Redesigning a minibinder against a Bacillaceae FMN reductase-like protein

The target was an NADPH-dependent FMN reductase-like domain-containing protein from Bacillaceae.

Target sequence: MMNQRLKIAAVCGSLRKDSFNKKLLQAIEEEAKDQWEMTFMEIGTLPLFNEDLEKEGDPEEVVAFRDQLREADGVLIITPEYNSGIPGGLKNALDWASRPPRKAVLNGMPAAVAGATPGSGGTGLSQMQLRQTLVAMNVNVMSAPKVLVGEVHKKINHETMKLEDERTLTHLQGFIHGFTEFVELYKGKGS

Starting binder sequence: GDDDDDDFDFESFDDLLDAIAKLADSGRRSKAKRILLRALRDPDGYSDNERRMLRMFYQYYFQ

Predicted complex (target, then binder):
Amino acid sequence: MMNQRLKIAAVCGSLRKDSFNKKLLQAIEEEAKDQWEMTFMEIGTLPLFNEDLEKEGDPEEVVAFRDQLREADGVLIITPEYNSGIPGGLKNALDWASRPPRKAVLNGMPAAVAGATPGSGGTGLSQMQLRQTLVAMNVNVMSAPKVLVGEVHKKINHETMKLEDERTLTHLQGFIHGFTEFVELYKGKGS
Amino acid sequence: GDDDDDDFDFESFDDLLDAIAKLADSGRRSKAKRILLRALRDPDGYSDNERRMLRMFYQYYFQ
Repeated sequence: MMNQRLKIAAVCGSLRKDSFNKKLLQAIEEEAKDQWEMTFMEIGTLPLFNEDLEKEGDPEEVVAFRDQLREADGVLIITPEYNSGIPGGLKNALDWASRPPRKAVLNGMPAAVAGATPGSGGTGLSQMQLRQTLVAMNVNVMSAPKVLVGEVHKKINHETMKLEDERTLTHLQGFIHGFTEFVELYKGKGS
Repeated sequence: GDDDDDDFDFESFDDLLDAIAKLADSGRRSKAKRILLRALRDPDGYSDNERRMLRMFYQYYFQ
């Protein structure tokens, strides 16, 4: 039968090209290549949310960001942990996506969250904050399996500079399977 | 400078990174930064990919 990959919009809270959370995102993309068609969302160009800008007409970057999210079957959010929370740029992207009220693009959207740290925490605290925000936006966030990658430098192959730790990749496969089923459940409800 | 006693003998590159992470996470960020910058400033001590990893640590903790 015709196998159509799920359209997954990926939002990474790390803006730097060579960041640990970009390495995690790249590993997920590779492991999910048969299941997901991923679109990487640019958030670094979004202006800071401002109701005056909204009143003047939504900025072009915001319109494009929302249109890309609207086309997705599900959203994957990869976050670092800065001061026990999500980066300001990620929160800003979510604030824009939450507008306009009652027609917000992520309302009812299936989502999953993941993150990586060089320390042992694996973004546990920032994921708690992110889940609270997403619930407030009526996003359907998958509760398990979770992806909290601690000590991520030990899981990156220093010759390839890719996240290639076997135990981590096996966990990512379970996460991808779980999120694939989660997204399919919500697509079935829309029929 | 050289008078700072931040020069740990590390048995491996991963041990160096672990020390930096532990110091930064425990609130000893100035010491973690000094160790990291000393490593980054060593022209002959690390491979290109090890330097890339050190820069990723710097970006994560100090920028």

All structures and binding outcomes described here were computed, not measured.

The first variant put glycine in place of the binder's Asp25, leucine in place of Tyr60 and lysine in place of Tyr61. Asp25, in helix 1, had grazed target Gly119 and Ser120. In helix 3, both tyrosines had rested on target Pro118, and Tyr60 had also touched Phe20, Tyr82 and Thr117 and hydrogen-bonded to the Glu81 backbone. The variant showed far poorer predicted binding than the starting design, which remained the incumbent, or best design so far. No reliable bound arrangement emerged. Losing the aromatic rings was a plausible cause, although the changes were not separated.

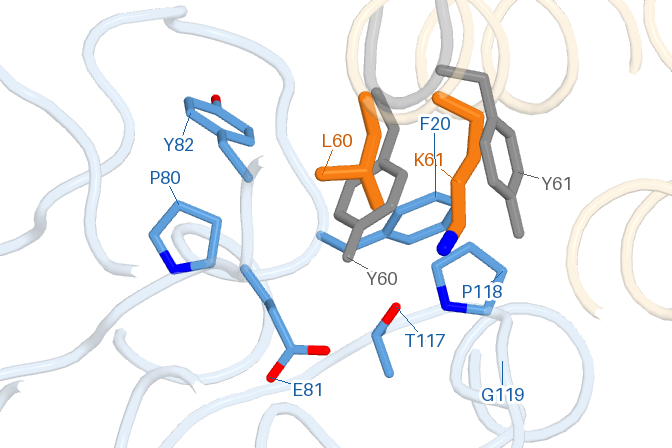
Leucine in place of Tyr60 and lysine in place of Tyr61, with old side chains gray, new ones orange and target residues, including Phe20, Glu81 and Pro118, blue. Each close-up shows one of several predicted models, with close polar atoms joined by dashes; only those that persist from model to model count as bonds in the text.

The next variant had threonine in place of binder Asp18 and alanine in place of Met56. The aspartate had formed a hydrogen bond with target His153 and a salt bridge with Lys154, while Met56 had lain across the target's own Asp18, Ser19, Phe20 and Lys23. With these changes, the binder was expected to bind worse than the incumbent. Thr18 kept the hydrogen bond without the salt bridge, and Ala56 reached only Phe20. Either loss could have outweighed a new contact between binder Ala21 and target Pro118.

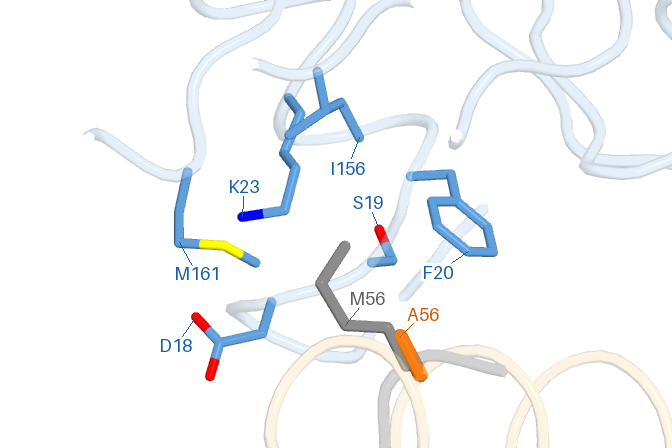
Alanine in place of Met56, beside target Asp18, Ser19, Phe20 and Lys23.

Glutamine in place of Phe13, threonine in place of Leu17 and glutamine in place of Tyr60 came together. In helix 1, Phe13 had touched target His158 and Leu17 had touched His153, while Tyr60 had sat against Phe20 and Pro118. In silico, affinity fell far below the incumbent's. The binder could not be placed with confidence, perhaps because these polar side chains offered too little nonpolar surface to bury.

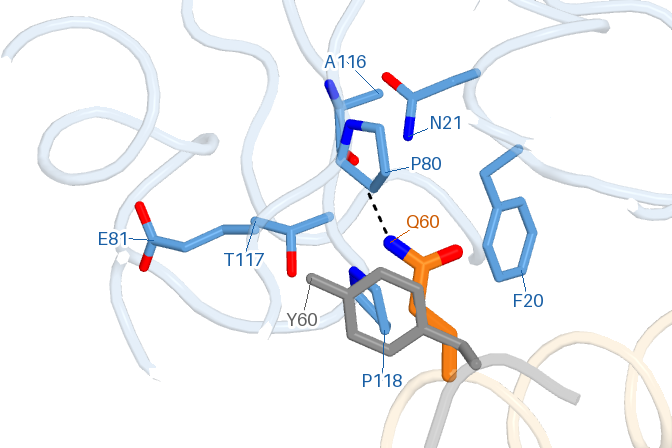
Glutamine in place of Tyr60, near target Phe20, Glu81, Thr117 and Pro118.

Tryptophan in place of Arg52 was tried alone. This helix 3 arginine had formed a salt bridge with target Asp18 and touched Met161, close to the positive charge of Lys23. The prediction made this change a heavy loser against the incumbent. Trp52 touched the same neighbors and hydrogen-bonded to Asp18, but the salt bridge was gone, and binder Asn49, Met53 and Met56 each lost some contact. The site apparently suited a flexible cation better than a bulky ring.

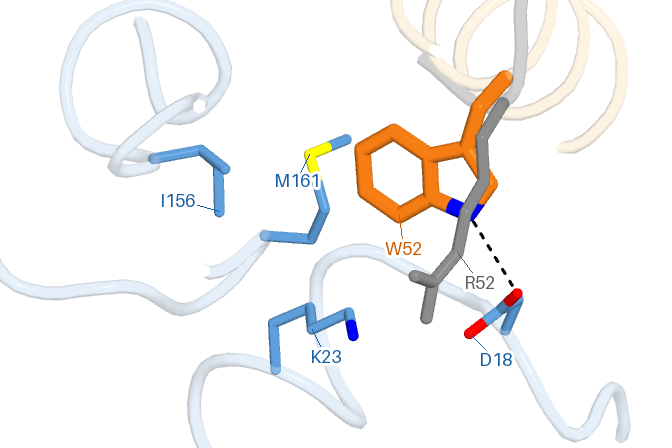
Tryptophan in place of Arg52, among target Asp18, Lys23, Ile156 and Met161.

Valine in place of Asp25 altered the binder residue that skimmed target Gly119 and Ser120. According to the model, binding moved downward from the incumbent's level. Val25 made no lasting target contact, while binder Tyr60 gained a hydrogen bond to target Thr117. These contacts did not explain the decline.

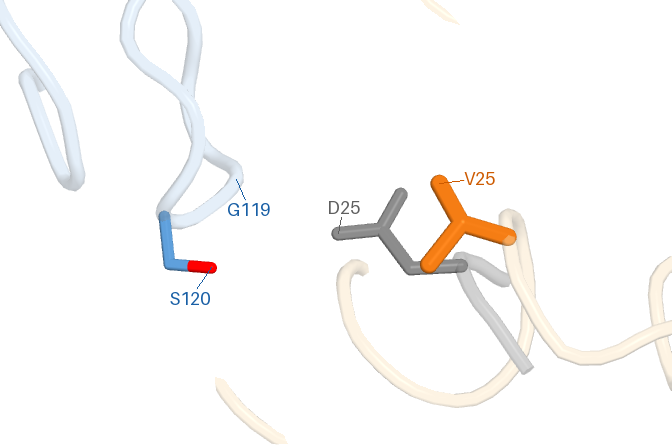
Valine in place of Asp25, near target Gly119 and Ser120.

Another variant combined asparagine in place of Asp14 with aspartate in place of Gln59. Asp14 had only brushed target His158, and Gln59 had leaned on Arg16. The predicted effect was to strengthen binding, and this variant became the incumbent, carrying both changes forward. Asp59 added a salt bridge to Arg16, whereas Asn14 made only glancing contact with target His153, Lys154 and His158. The new charge pair was the likeliest benefit, though it was not tested alone. Binder Asp18 now lay near the like charge of target Glu151.

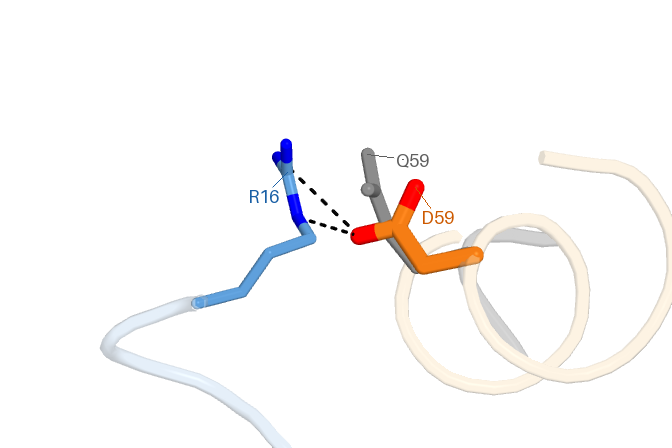
Aspartate in place of Gln59, beside target Arg16.

Leucine in place of Met53 changed a helix 3 residue nestled among target Phe20, His153, Ile156, His158 and Met161. The variant showed essentially unchanged predicted binding, so the incumbent stayed. Leu53 kept Phe20, His158 and Met161 but no longer reached His153 or Ile156, and binder Tyr60 slipped off Phe20. A shorter hydrophobic side chain seemed sufficient here.

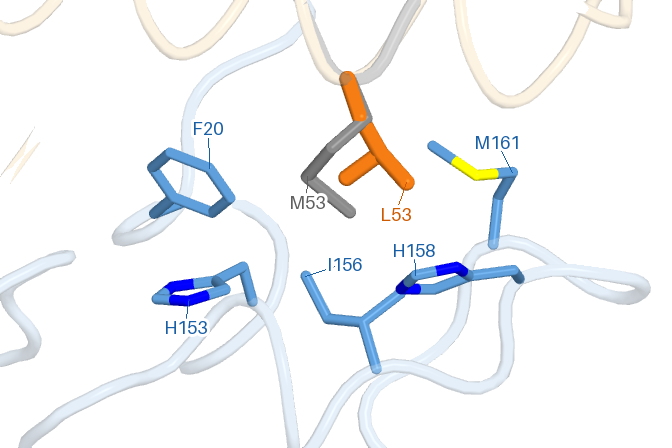
Leucine in place of Met53, among target Phe20, His153, Ile156, His158 and Met161.

Alanine in place of Leu36 affected a helix 2 residue with no persistent target contact. Once this change was made, the binder was predicted to bind worse than the incumbent. Ala36 also stayed clear of the target, but binder Met53 lost contact with target His158. The leucine may have supported the binding helices from within the fold.

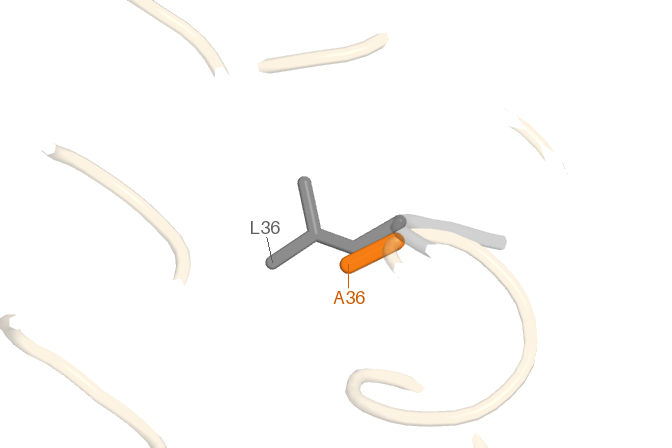
Alanine in place of Leu36, with no target residue near enough to be drawn.

Glutamine in place of Ala21 was paired with isoleucine in place of Met53. In the incumbent, Ala21 rested on target Pro118, and Met53 reached from Phe20 to His153 and His158. Computed affinity declined sharply relative to that design. Gln21 hydrogen-bonded to His153 and the Pro118 backbone, but binder Asp18 lost its own bond to His153, and Ile53 lost Phe20 and His153. Crowding at position 21 or a poor fit of the beta-branched isoleucine could have been responsible.

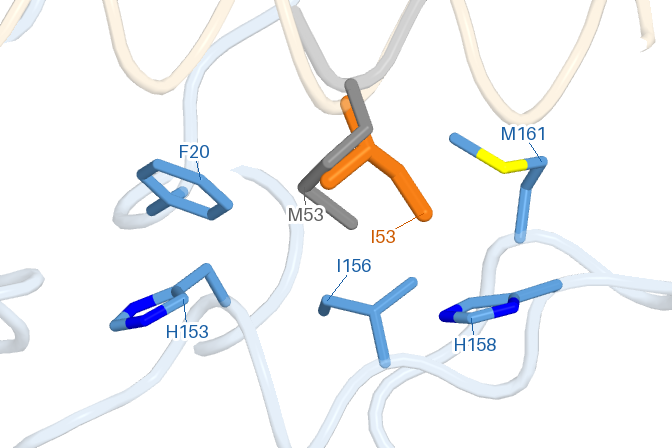
Isoleucine in place of Met53, with target Phe20, His153, Ile156, His158 and Met161.

Next came serine in place of binder Asp18, arginine in place of Lys22 and leucine in place of Met53. The aspartate had engaged target His153 and Lys154 while lying near Glu151, Lys22 had made no regular contact, and Met53 had occupied the patch around target Phe20 and His158. The model rated the combination a winner, and it became the incumbent with all three changes retained. Ser18 kept the His153 hydrogen bond, Arg22 stayed off the target, and Leu53 packed as it had when tried alone. Binder Asn14 settled against His153 and Lys154 and hydrogen-bonded to His158. Since leucine alone had been neutral, relief of repulsion from Glu151 was a reasonable explanation, but serine's contribution was not isolated.

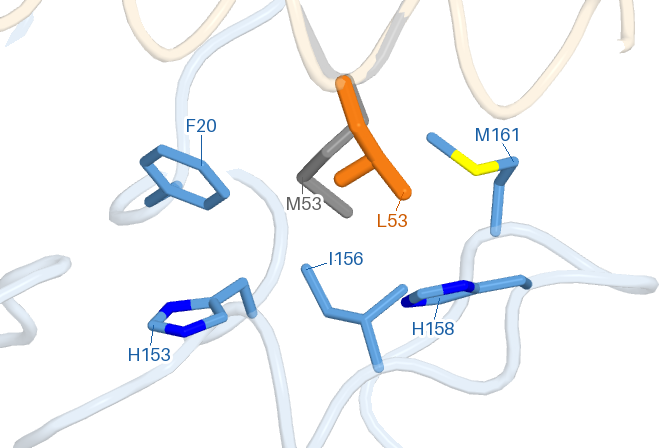
Leucine in place of Met53, surrounded by target Phe20, His153, Ile156, His158 and Met161.

Tryptophan in place of Phe13, threonine in place of Leu17 and histidine in place of Leu53 followed. Phe13 had contacted target His158, Leu17 had contacted His153, and Leu53 had met Phe20, His158 and Met161. In the model, binding moved steeply downward from the incumbent's. Trp13 and His53 each hydrogen-bonded to His158, and Thr17 still touched His153, but binder Asn14 lost its hold on the target. Displacing Asn14 or burying a polar histidine may have cost more than the new bonds returned.

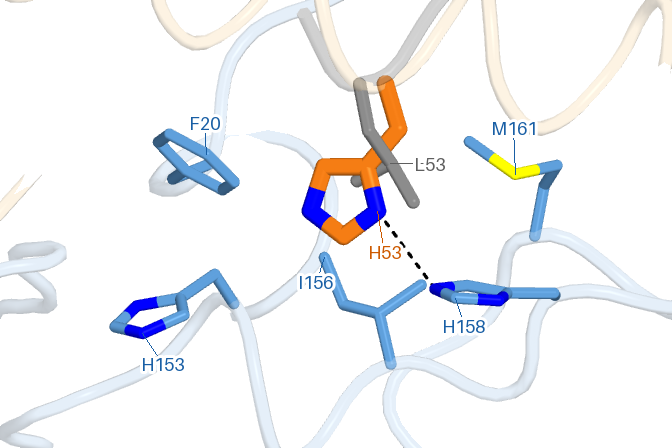
Histidine in place of Leu53, near target Phe20, His153, Ile156 and His158.

A further variant carried leucine in place of Asn14, tyrosine in place of Leu23 and valine in place of Phe57. Asn14 had engaged target His153, Lys154 and His158, Leu23 had lacked a stable target partner, and Phe57 had touched Phe20, Pro118 and His153. The computed effect was to leave binding about as it was, and the incumbent stood. Leu14 lay against His153 and Lys154, its backbone bonding to His153, while Tyr23 stayed off the target and Val57 kept Phe20 and Pro118. Gains elsewhere, including a salt bridge from binder Asp15 to Lys154, may have balanced losses such as binder Phe13's contact with His158.

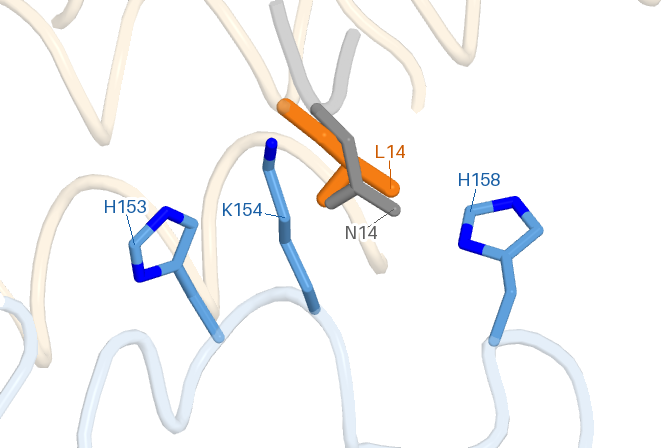
Leucine in place of Asn14, beside target His153, Lys154 and His158.

Phenylalanine in place of Leu17 enlarged a side chain that had rested on target His153. This variant showed much poorer modelled binding than the incumbent. The ring reached target Pro118 as well as His153, but binder Asn14 lost its contacts with His153, Lys154 and His158. The extra bulk probably shifted helix 1 against the target.

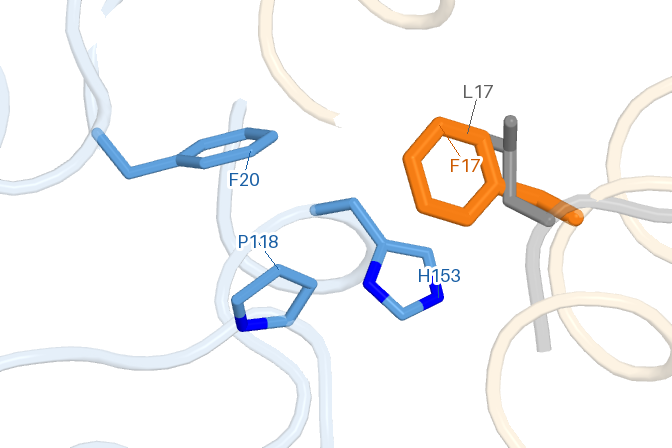
Phenylalanine in place of Leu17, near target Phe20, Pro118 and His153.

Phenylalanine in place of Tyr60 removed only a hydroxyl group. In the incumbent, the tyrosine hydrogen-bonded to the backbone of target Glu81 and touched Thr117 and Pro118. With this change, the binder was expected to bind worse. Phe60 retained only Pro118, and binder Leu53 lost target Phe20. The hydroxyl therefore appeared to anchor the ring, which might also have contributed to the earlier results with leucine and glutamine here.

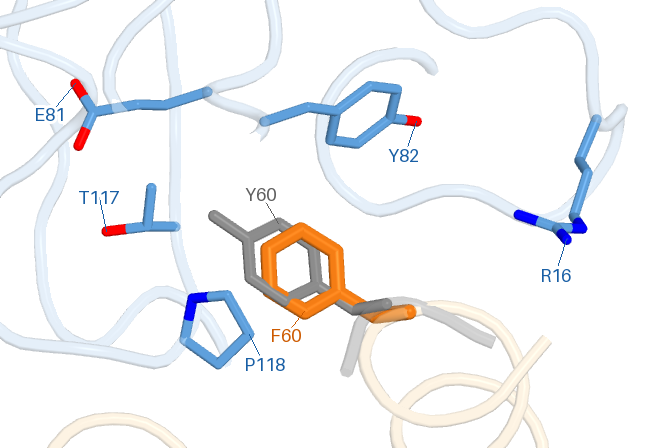
Phenylalanine in place of Tyr60, with target Glu81, Tyr82, Thr117 and Pro118.

Valine in place of Phe57 was then tried alone, replacing the ring that lay against target Phe20, Pro118 and His153. In silico, affinity improved, and this variant became the incumbent. Val57 kept Phe20 and Pro118 and gave up His153. Binder Ser18 gained a hydrogen bond to target Glu151 and a backbone hydrogen bond to His153, and binder Tyr60 reached target Pro80. The smaller side chain probably let its neighbors seat more closely. In the earlier combination, the changes at positions 14 and 23 had apparently masked this benefit.

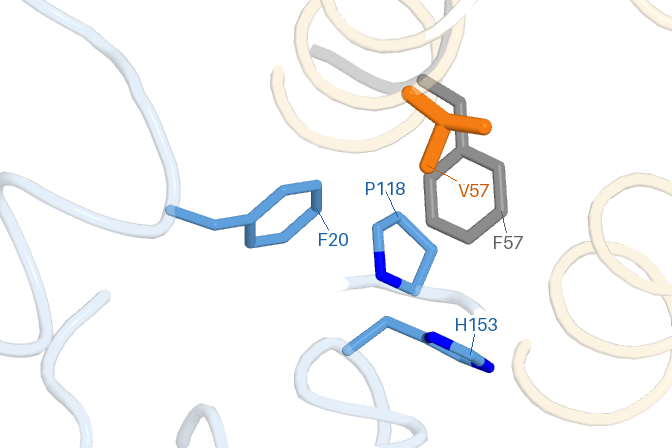
Valine in place of Phe57, beside target Phe20, Pro118 and His153.

Phenylalanine in place of Ala21 put a ring where a methyl group had met target Pro118. The prediction marked it a loser to the incumbent by a wide margin. Phe21 touched Pro118 and His153, but binder Asn14 again lost its target contacts. Together with the earlier glutamine variant, this suggested that position 21 had little spare room.

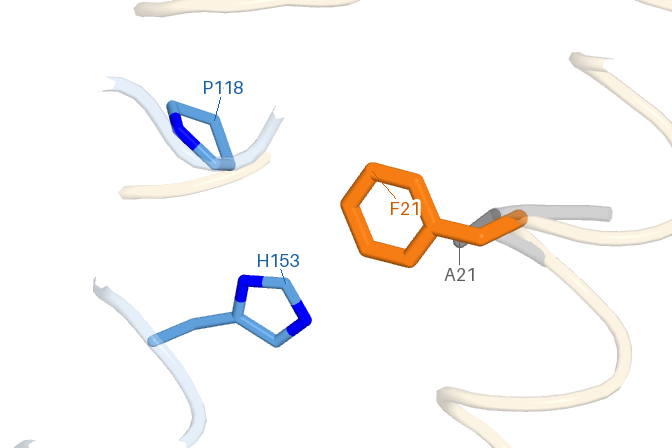
Phenylalanine in place of Ala21, near target Pro118 and His153, with the old binder laid onto the new pose.

Valine in place of Phe13 shortened a side chain that had lain on target His158. According to the model, binding moved neither up nor down to any clear extent, and the incumbent was kept. Val13 only grazed His158, binder Leu53 gained target Ile156, and binder Tyr60 lost a hydrogen bond to the backbone of target Ala116. The ring at position 13 seemed dispensable.

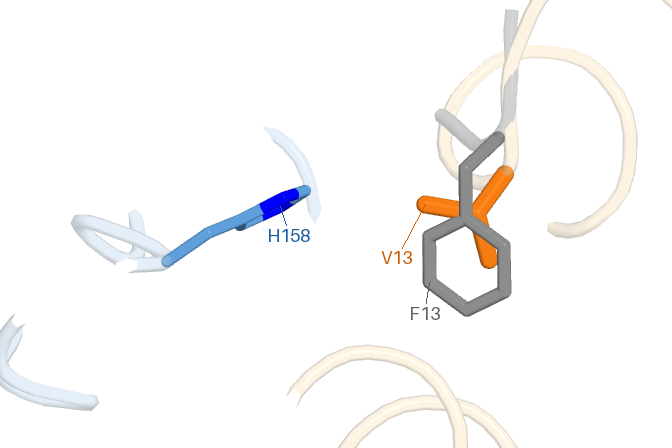
Valine in place of Phe13, beside target His158.

The best design overall thus carried asparagine in place of Asp14, serine in place of Asp18, arginine in place of Lys22, leucine in place of Met53, valine in place of Phe57 and aspartate in place of Gln59. Its predicted binding was far better than the starting design's, and its interface was modelled with confidence.

Final binder sequence: GDDDDDDFDFESFNDLLSAIARLADSGRRSKAKRILLRALRDPDGYSDNERRLLRMVYDYYFQ

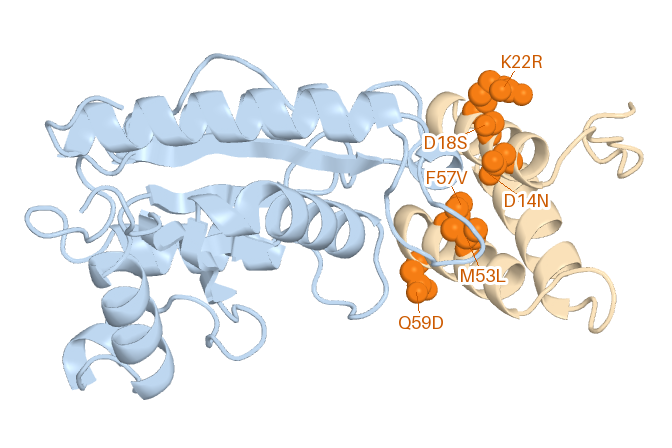
The whole final complex, with the target pale blue, the binder pale orange and side chains that differ from the start as orange spheres.

On helix 3, the predictions favored a hydrophobic center flanked by complementary charges. Leucine or methionine at 53, methionine at 56 and a compact valine at 57 covered target Phe20. Arginine at 52 paired with target Asp18, and aspartate at 59 with target Arg16. Tyrosines at 60 and 61 rested on target Pro118, and position 60 did best with its hydroxyl available to the target backbone. The evidence for positions 56, 59 and 61 came only from combined changes.

On helix 1, the predictions favored modest side chains facing target Pro118 and the stretch from Glu151 to His158: leucine at 17, alanine at 21 and, less certainly, neutral hydrogen-bonding residues at 14 and 18. They also favored keeping binder Asp25 and Leu36, despite little or no target contact. They disfavored large rings at 17, 21 and 52, and every replacement tried for Tyr60. Against this target, bulk that added a local contact often came at the expense of contacts made by the rest of the binder.